Biochemist: The target is CB1 cannabinoid receptor-interacting protein 1 from Caenogastropoda: MDERLKIRVSVQQWPTKNPVYFKPDGRRFSYPDTLKLRADSAYLVQTLISPGRTLTAMQIRGQTLLLSRLKAGLRHGDSVQYSAIWTTTGYEVNKKGTRTLLPIVLELKGENIVLAMVQCKIYPGEGSGGHWQWGQPLRAIELECSAASDGSYIDVLRQSLTGRRMF

The starting minibinder is: VEELERRYRDLLDEFRRAVKDLIARSKREGFSREAFRAKLSAISRDYGGRFDALNEEIARARE

A model of the two together, with the target as the first chain:
């Protein structure tokens, strides 16, 4: 029986909880979709793990996040959720035509490591009316992972950015 | 452009190997959780910079 681990990472502006946006970039860059972020800004990062596994550490581009565990669900549809504040303090604003790649590292109980790369564009942290608000509002970064086989490294089989439904 | 994409894939494999090697070393040498995470953070920052530089080359080549 092949049981897949599913991890959803949502990112919202903090403390407003306004959406973060993404856009398709086709084949211009290493990844087809680009997450839009601002420098010198704070984000609420929520991580949902299904079926439930303990998340013992999380890093984004080398920044270790301070995790807070949210209440786990019941056995039917069991999952575990964590939240953290992530900051882009000191990130360089992307020059025209460039993108930044963010390594996201998740350490699950048992020293199992999940590694994903997320393509983004960093916008200025000040000012209004920027393109960082254009595109599709992010629901989550979706990771479909294999079951841990050797207890040290978990393969990410599929990665995508999903948008919030619009009516 | 194709050469740069191959270099990207090779760099990604290199990063994955560095993480796997760190995990193996941690189990063998018994790193504290803090020591492991500090070393992992350093690896992530180093490769993040390398990825950014290569991605800029890819973007220029596709202009």
């Amino acid at each position: 029986m092949d049981e897949r681990l599913k991890i959803r990472v949502s990112v919202q502006q903090w403390p407003t909880k306004n959406p973060v946006y993404f856009k398709p970039d086709g084949r211009r860059f290493s990844y087809p979709d680009t997450l839009k972020l601002r420098a010198d800004s704070a984000y609420l990062v929520q991580t949902l793990i299904s079926p439930g596994r303990t998340l013992t550490a999380m890093q984004i581009r080398g920044q270790t996040l301070l995790l807070s565990r949210l209440k786990a669900g019941l056995r039917h549809g069991d999952s575990v959720q964590y939240s953290a504040i992530w900051t882009t303090t000191g990130y360089e604003v992307n020059k025209k035509g460039t993108r930044t790649l963010l390594p996201i590292v998740l350490e699950l109980k048992g020293e199992n490591i999940v590694l994903a790369m997320v393509q983004c564009k960093i916008y200025p942290g000040e000012g209004s009316g920027g393109h960082w608000q254009w595109g599709q509002p992010l629901r989550a970064i979706e990771l479909e992972c294999s079951a841990a086989s050797d207890g040290s490294y978990i393969d990410v089989l599929r990665q995508s950015l999903t948008g919030r439904r619009m009516f | 452009v194709e050469e740069l994409e191959r270099r990207y894939r090779d760099l990604l494999d290199e990063f994955r190997r560095a993480v796997k090697d760190l995990i193996a070393r941690s189990k063998r040498e018994g790193f504290s959780r803090e020591a492991f995470r500090a070393k992992l953070s350093a690896i992530s920052r180093d490769y993040g910079g390398r990825f950014d530089a290569l991605n800029e080359e890819i973007a220029r080549a596709r202009e």

Structural biologist: All structures and binding effects here are computational predictions, with nothing measured in a laboratory.

Biochemist: Would you expect F15M, R37Y and N55R to help this binder engage the target?

Structural biologist: No, they should greatly hinder engagement. In the incumbent, our best design so far, F15 on helix 1 rests against target P103, L115 and M117. On helix 2, R37 forms a salt bridge with target E107, and N55 hydrogen-bonds to target S30. The variant has no reliable placement, so its contacts are unknown.

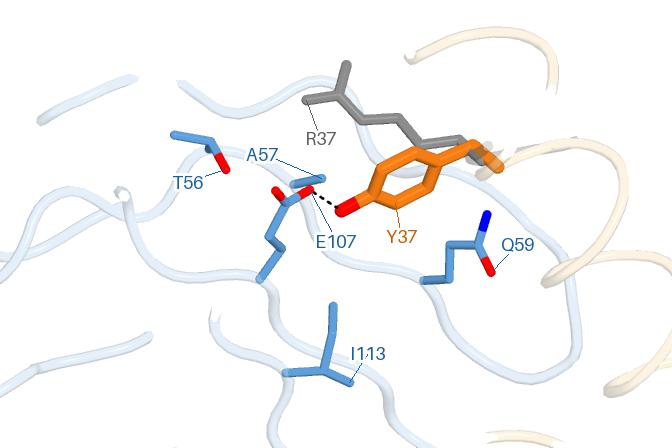
R37Y near target Q59 and E107, with the old side chain gray, the new one orange and target residues blue. Each close-up shows one of several predicted models, with close polar atoms joined by dashes; the description keeps to bonds found in a majority of the models.

Biochemist: Should I expect F36Y, R37Y and A59P to leave binding intact, or change it?

Structural biologist: Change it, much for the worse, as modelled. Y36 loosens the hold on target I113, and Y37 trades the salt bridge for a hydrogen bond. P59 still meets target F29, but proline may strain helix 2.

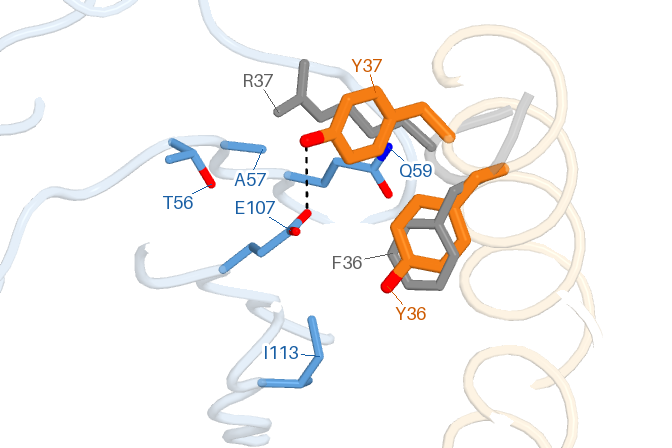
R37Y and F36Y near target E107 and I113.

Biochemist: Hypothetically, would K20Y, K27Q and R37Y make binding worse or better?

Structural biologist: Far worse, with no dependable predicted pose. On helix 1, K20 originally lies against target Y153, while K27 only grazes the target. R37Y recurs in these setbacks, but never alone.

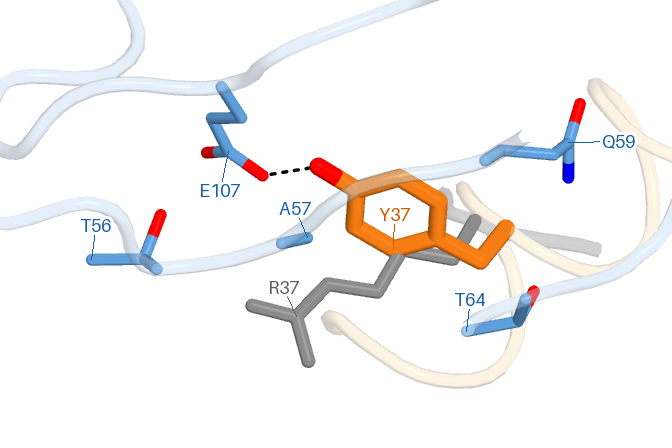
R37Y near target A57, Q59 and E107.

Biochemist: Would you keep the R16L, S41Q, D52H variant or drop it?

Structural biologist: Drop it; predicted binding suffers badly, and its placement is uncertain. The incumbent's R16 touches target Y153, S41 hydrogen-bonds to target G62's backbone, and D52 pairs with target R61. Glutamine may crowd that loop, and histidine lacks aspartate's negative charge.

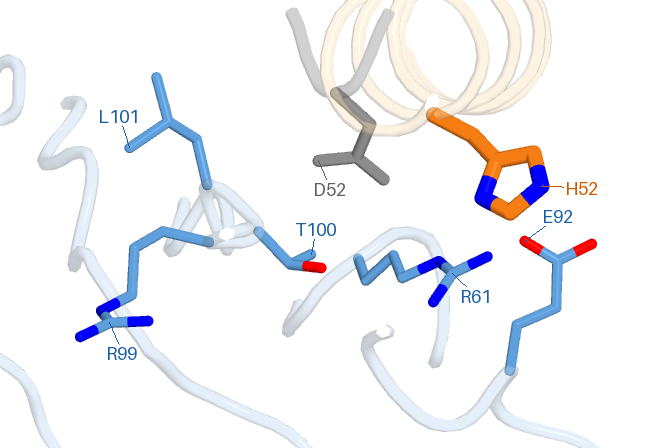
D52H near target R61, T100 and L101.

Biochemist: Do Y8I, F15W and S44R disrupt association?

Structural biologist: Yes, severely in the prediction, leaving no credible pose. Isoleucine cannot make Y8's hydrogen bond to target Y31. Tryptophan and arginine also add bulk near target P103, where there may be little room.

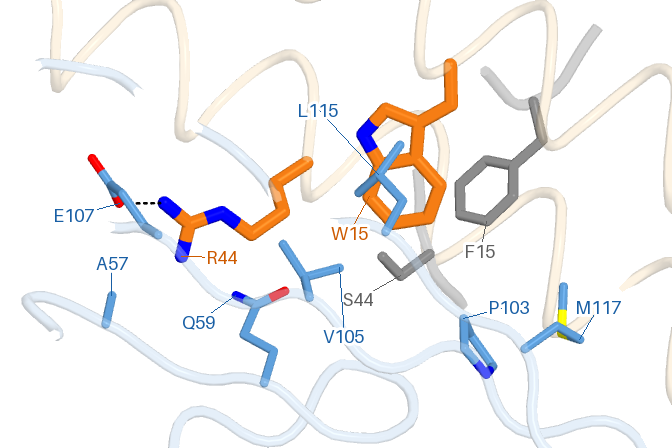
F15W and S44R near target P103, V105 and M117.

Biochemist: Would you expect R16Q, R37Q and S44G to help?

Structural biologist: No, they should hinder engagement greatly. Q16 hydrogen-bonds to target Y153, and Q37 to target Q59 and E107, so new hydrogen bonds guarantee nothing. The salt bridge goes, and glycine may destabilize helix 2.

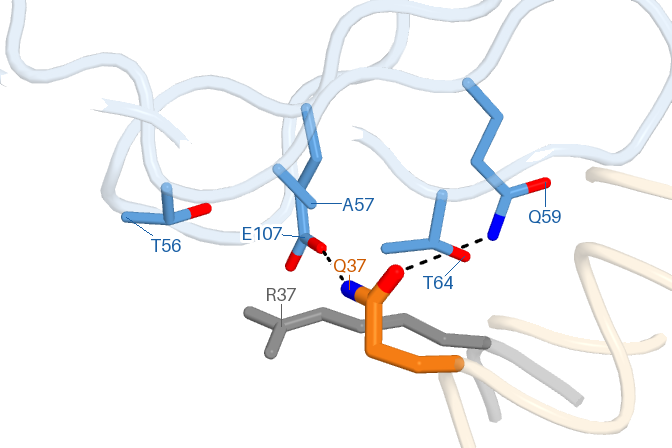
R37Q near target Q59 and E107.

Biochemist: Should K27R, L40A and S41L leave binding intact?

Structural biologist: No, the forecast is much worse, without a trustworthy pose. K27 is peripheral, but alanine shortens L40's reach toward target V105, and leucine removes the S41 hydroxyl beside target G62.

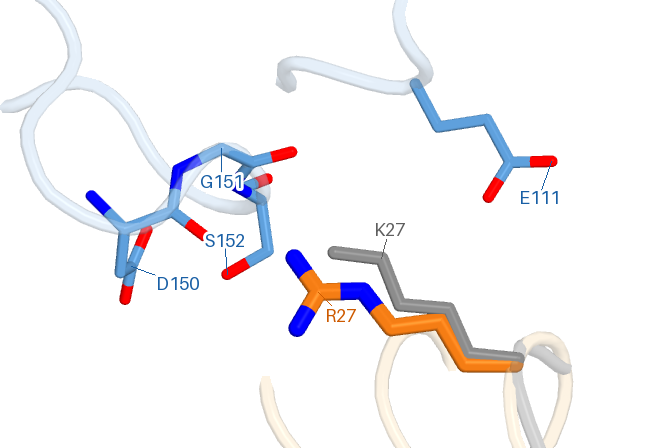
K27R, with the variant laid onto the earlier pose, near target E111 and S152.

Biochemist: Would R16W, R37L and F51Y make binding worse or better?

Structural biologist: Worse, in the model. W16 moves from target Y153 to L115, L37 cannot pair with target E107, and Y51 keeps target L101 but loses M117. The whole binder shifts, and its Y8 loses its packing.

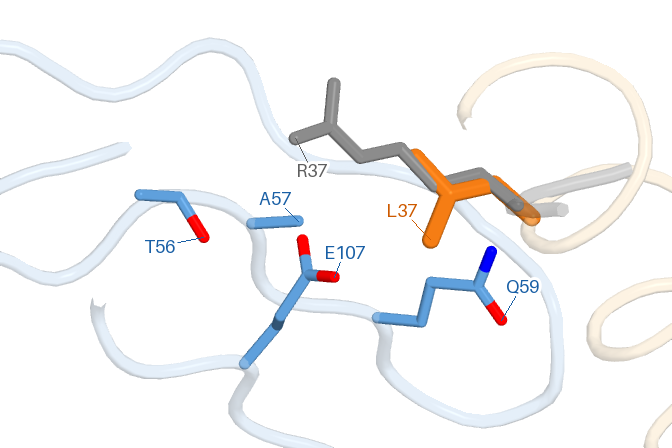
R37L near target A57 and E107.

Biochemist: Would you keep or drop V19I, L40F and R62H?

Structural biologist: Drop them; predicted binding falls sharply, and no pose is convincing. V19 and L40 meet target Y153 and V105, where larger replacements may crowd. Histidine probably cannot reproduce R62's hydrogen bonds to the target backbone from R27 to F29.

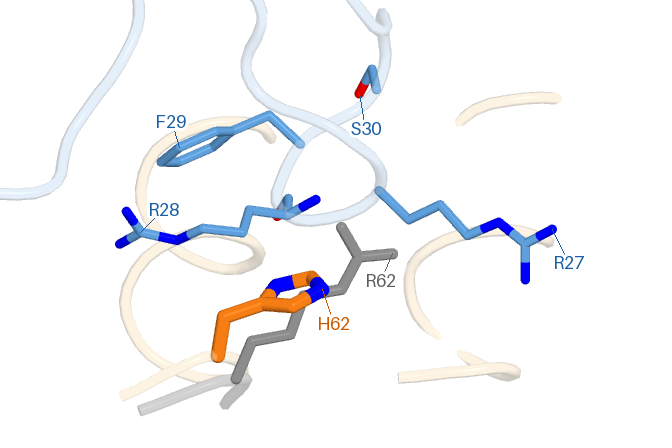
R62H near target R27, R28 and F29.

Biochemist: Do R16T, K20Q and R62A disrupt association?

Structural biologist: Yes, predicted association weakens. Q20 retains target Y153, but T16 hardly reaches it, and A62 releases the target's R28 loop. Shorter side chains plausibly cost contact at both ends of the interface.

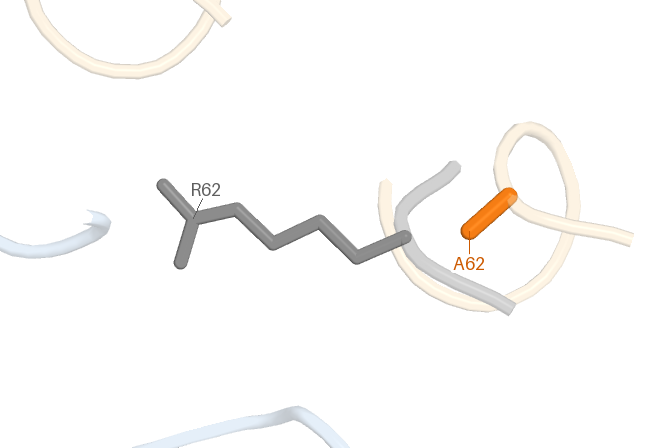
R62A, with the old binder laid onto the new pose and no target residue close enough to draw.

Biochemist: Would you expect F15M, K20R and L40T to help?

Structural biologist: Yes, they should, and this becomes the incumbent. Flexible M15 keeps the hydrophobic patch of target P103, L115 and M117. R20 stays against target Y153 and adds a salt bridge to D155. T40 exchanges packing against target V105 for a hydrogen bond to Q59. Elsewhere, binder L12 gains target M117, and binder N55 switches from target S30 to R99's backbone. No swap can claim the credit alone.

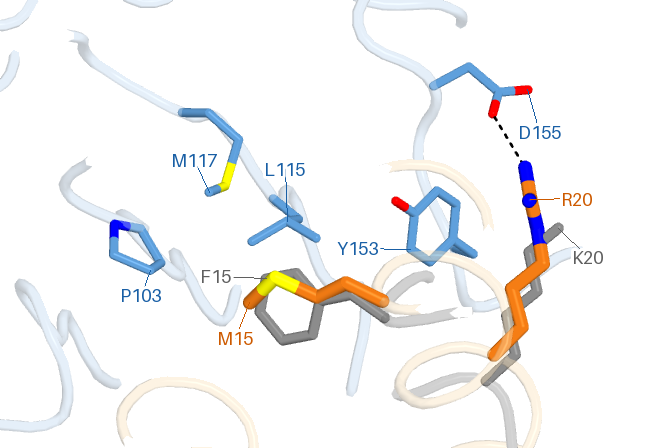
F15M and K20R near target M117, Y153 and D155.

Biochemist: Should R37D, R45E and F51E leave binding intact?

Structural biologist: No, it should become much worse, and the pose is unresolved. R45 makes only glancing contact, but D37 would put an acid near target E107. E51 would put charge where phenylalanine covers target L101 and M117, which is probably costly.

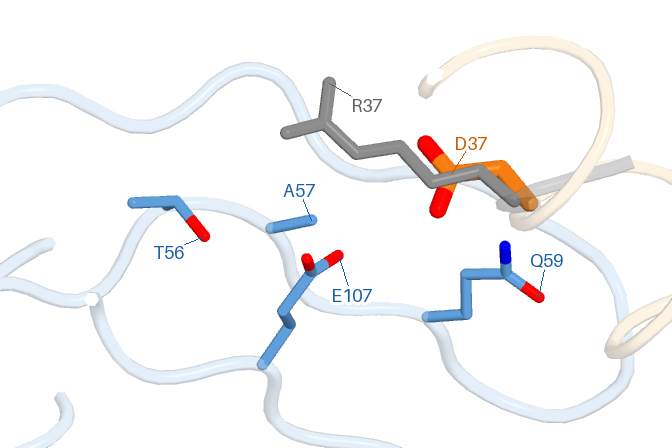
R37D near target Q59 and E107.

Biochemist: Would E5K, N55L and E56I make binding worse or better?

Structural biologist: Far worse, by prediction, with no settled placement. E5 has no lasting target contact. The other swaps make helix 2's far end greasy, removing the groups that bond to target R99's backbone and pair with target K95.

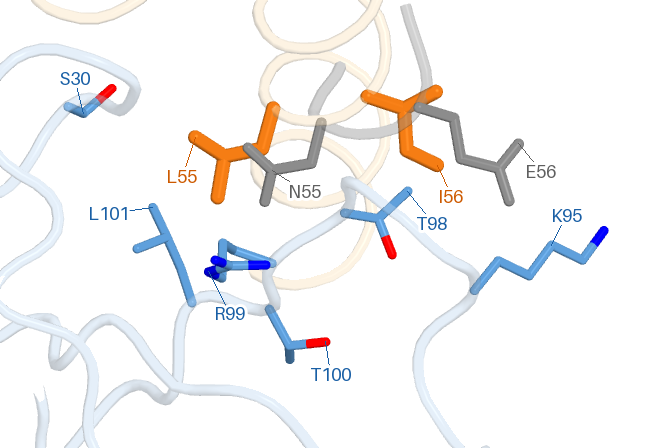
N55L and E56I near target K95 and R99.

Biochemist: Would you keep or drop E5D, V19E and R62K?

Structural biologist: Drop them; modelled binding suffers greatly. D5 stays clear of the target, and K62 loses the hydrogen bond to target R28's backbone. E19 gives up target Y153 and brings charge near hydrophobic V105, I113 and L115, making it my main suspect.

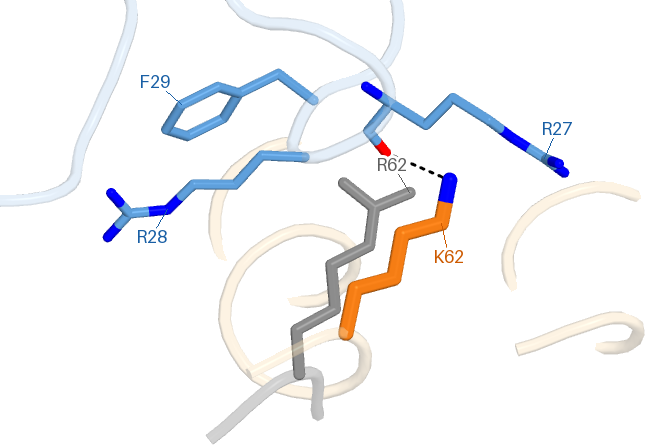
R62K, with the old binder laid onto the new pose, near target R28 and F29.

Biochemist: Do A42E, G48A and N55S disrupt association?

Structural biologist: No, predicted association improves, making this the incumbent. A48 fits against target R61 and P103, where glycine offered little, and alanine may also steady helix 2. S55 preserves the bond to target R99's backbone, while position 42 stays out of contact. G48A is an attractive explanation, though it isn't isolated.

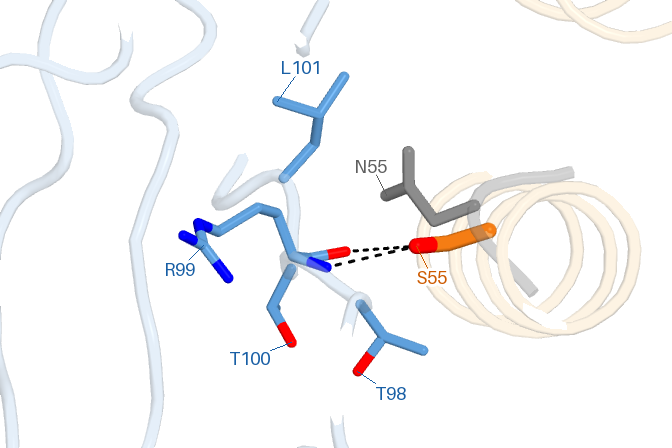
N55S near target R99 and T100.

Biochemist: Would you expect R33Y, F51L and E56A to help?

Structural biologist: No, predicted engagement seems unaffected, so the incumbent stays. Y33 loses salt bridges to target E107 and E111, and A56 loses the one to target K95. L51 keeps target L101 but not M117. Binder D52's regained contacts with target T100 and L101 may compensate.

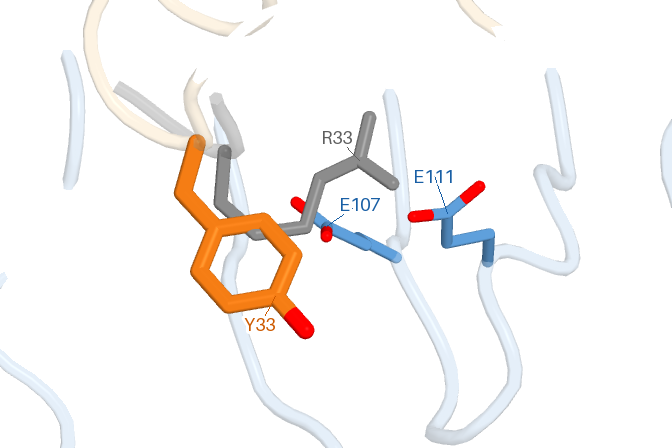
R33Y near target E107 and E111.

Biochemist: Should R33Y, R37S and T40I leave binding intact?

Structural biologist: No, it is predicted to be much worse, with no believable pose. Isoleucine lacks T40's hydroxyl for target Q59, and both arginines facing target E107 disappear. R33Y was just tolerated, which points toward the other swaps or the combination.

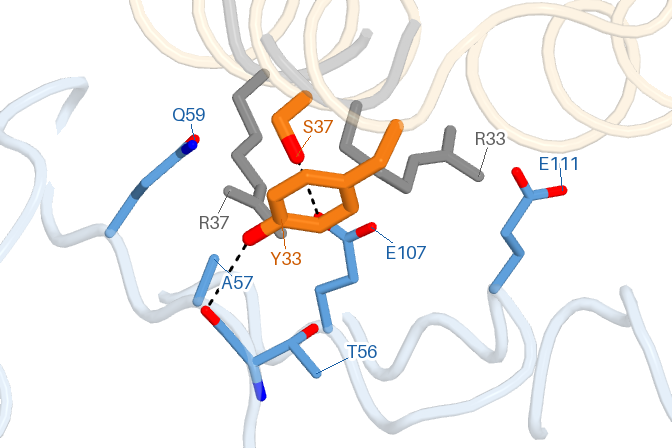
R37S and R33Y near target Q59, E107 and E111.

Biochemist: Would Y8V, F36Y and D52W make binding worse or better?

Structural biologist: Far worse, as computed. V8 scarcely reaches target S30 and L101, while Y36 retains target I113. W52 spreads over the target's E92 loop but sacrifices the salt bridge to R61. The added surface apparently doesn't repay the losses.

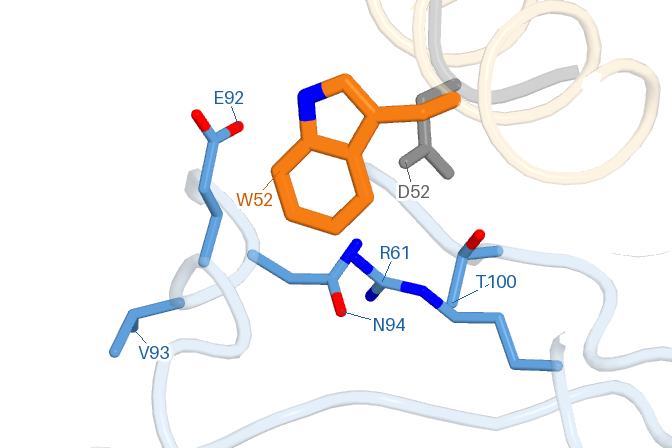
D52W near target R61, E92 and T100.

Biochemist: Would you keep or drop L12I, R37E and R62K?

Structural biologist: Either way; predicted binding hardly shifts, and the incumbent stays. I12 preserves contact with target L101 and M117, while K62 only brushes target R28. E37 keeps its backbone bond to target Q59 but faces E107 with like charge. The contacts don't explain this tolerance, which cautions against blaming earlier setbacks on losing R37's salt bridge alone.

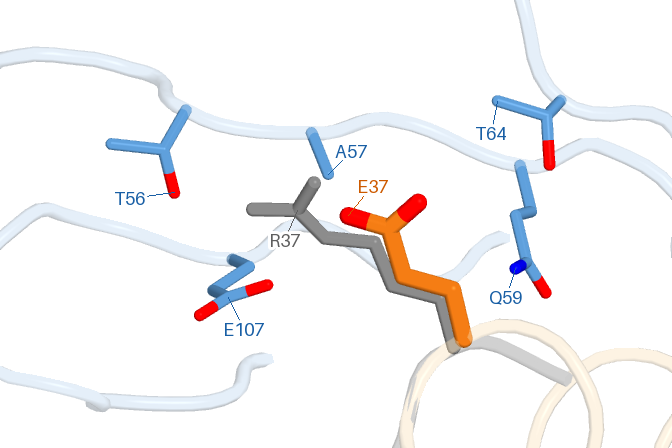
R37E near target Q59 and E107.

Biochemist: Which design comes out best overall?

Structural biologist: The one carrying F15M, K20R, L40T, A42E, G48A and N55S. It has a confidently modelled interface and is predicted to bind far better than the start: VEELERRYRDLLDEMRRAVRDLIARSKREGFSREAFRAKTSEISRDYAGRFDALSEEIARARE

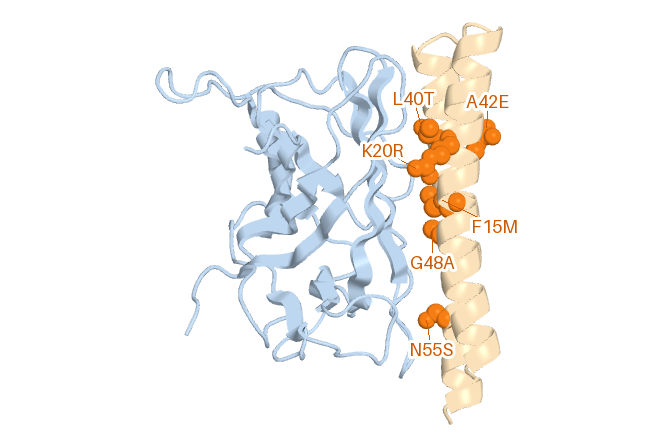
The final complex, with the target pale blue, the binder pale orange and changed side chains as orange spheres.

Biochemist: What does this target want from a binder?

Structural biologist: The predictions favor hydrophobic side chains over the target's strands: binder L12, M15 and F51 cover the patch formed by L101, P103, L115 and M117, with Y8 at its edge. Binder V19, I23 and F36 extend that cover toward target I113 and Y153. Isoleucine at 12 and leucine at 51 seem acceptable.

Along helix 2, they favor small residues at 40, 41, 44 and 48, facing target Q59, R61, G62 and P103, with hydroxyls at 40 and 41. A small polar residue at 55 suits target R99's backbone. Around the rim, binder R20 complements target D155, and binder D52 complements target R61, while the charges at 33, 37 and 56 look more negotiable.

They disfavor acids at 19 or 51, bulk at 41, 44 or 52, shrinking Y8, and new proline or glycine within helix 2. Every swap comes in a group, so each of these preferences remains an inference.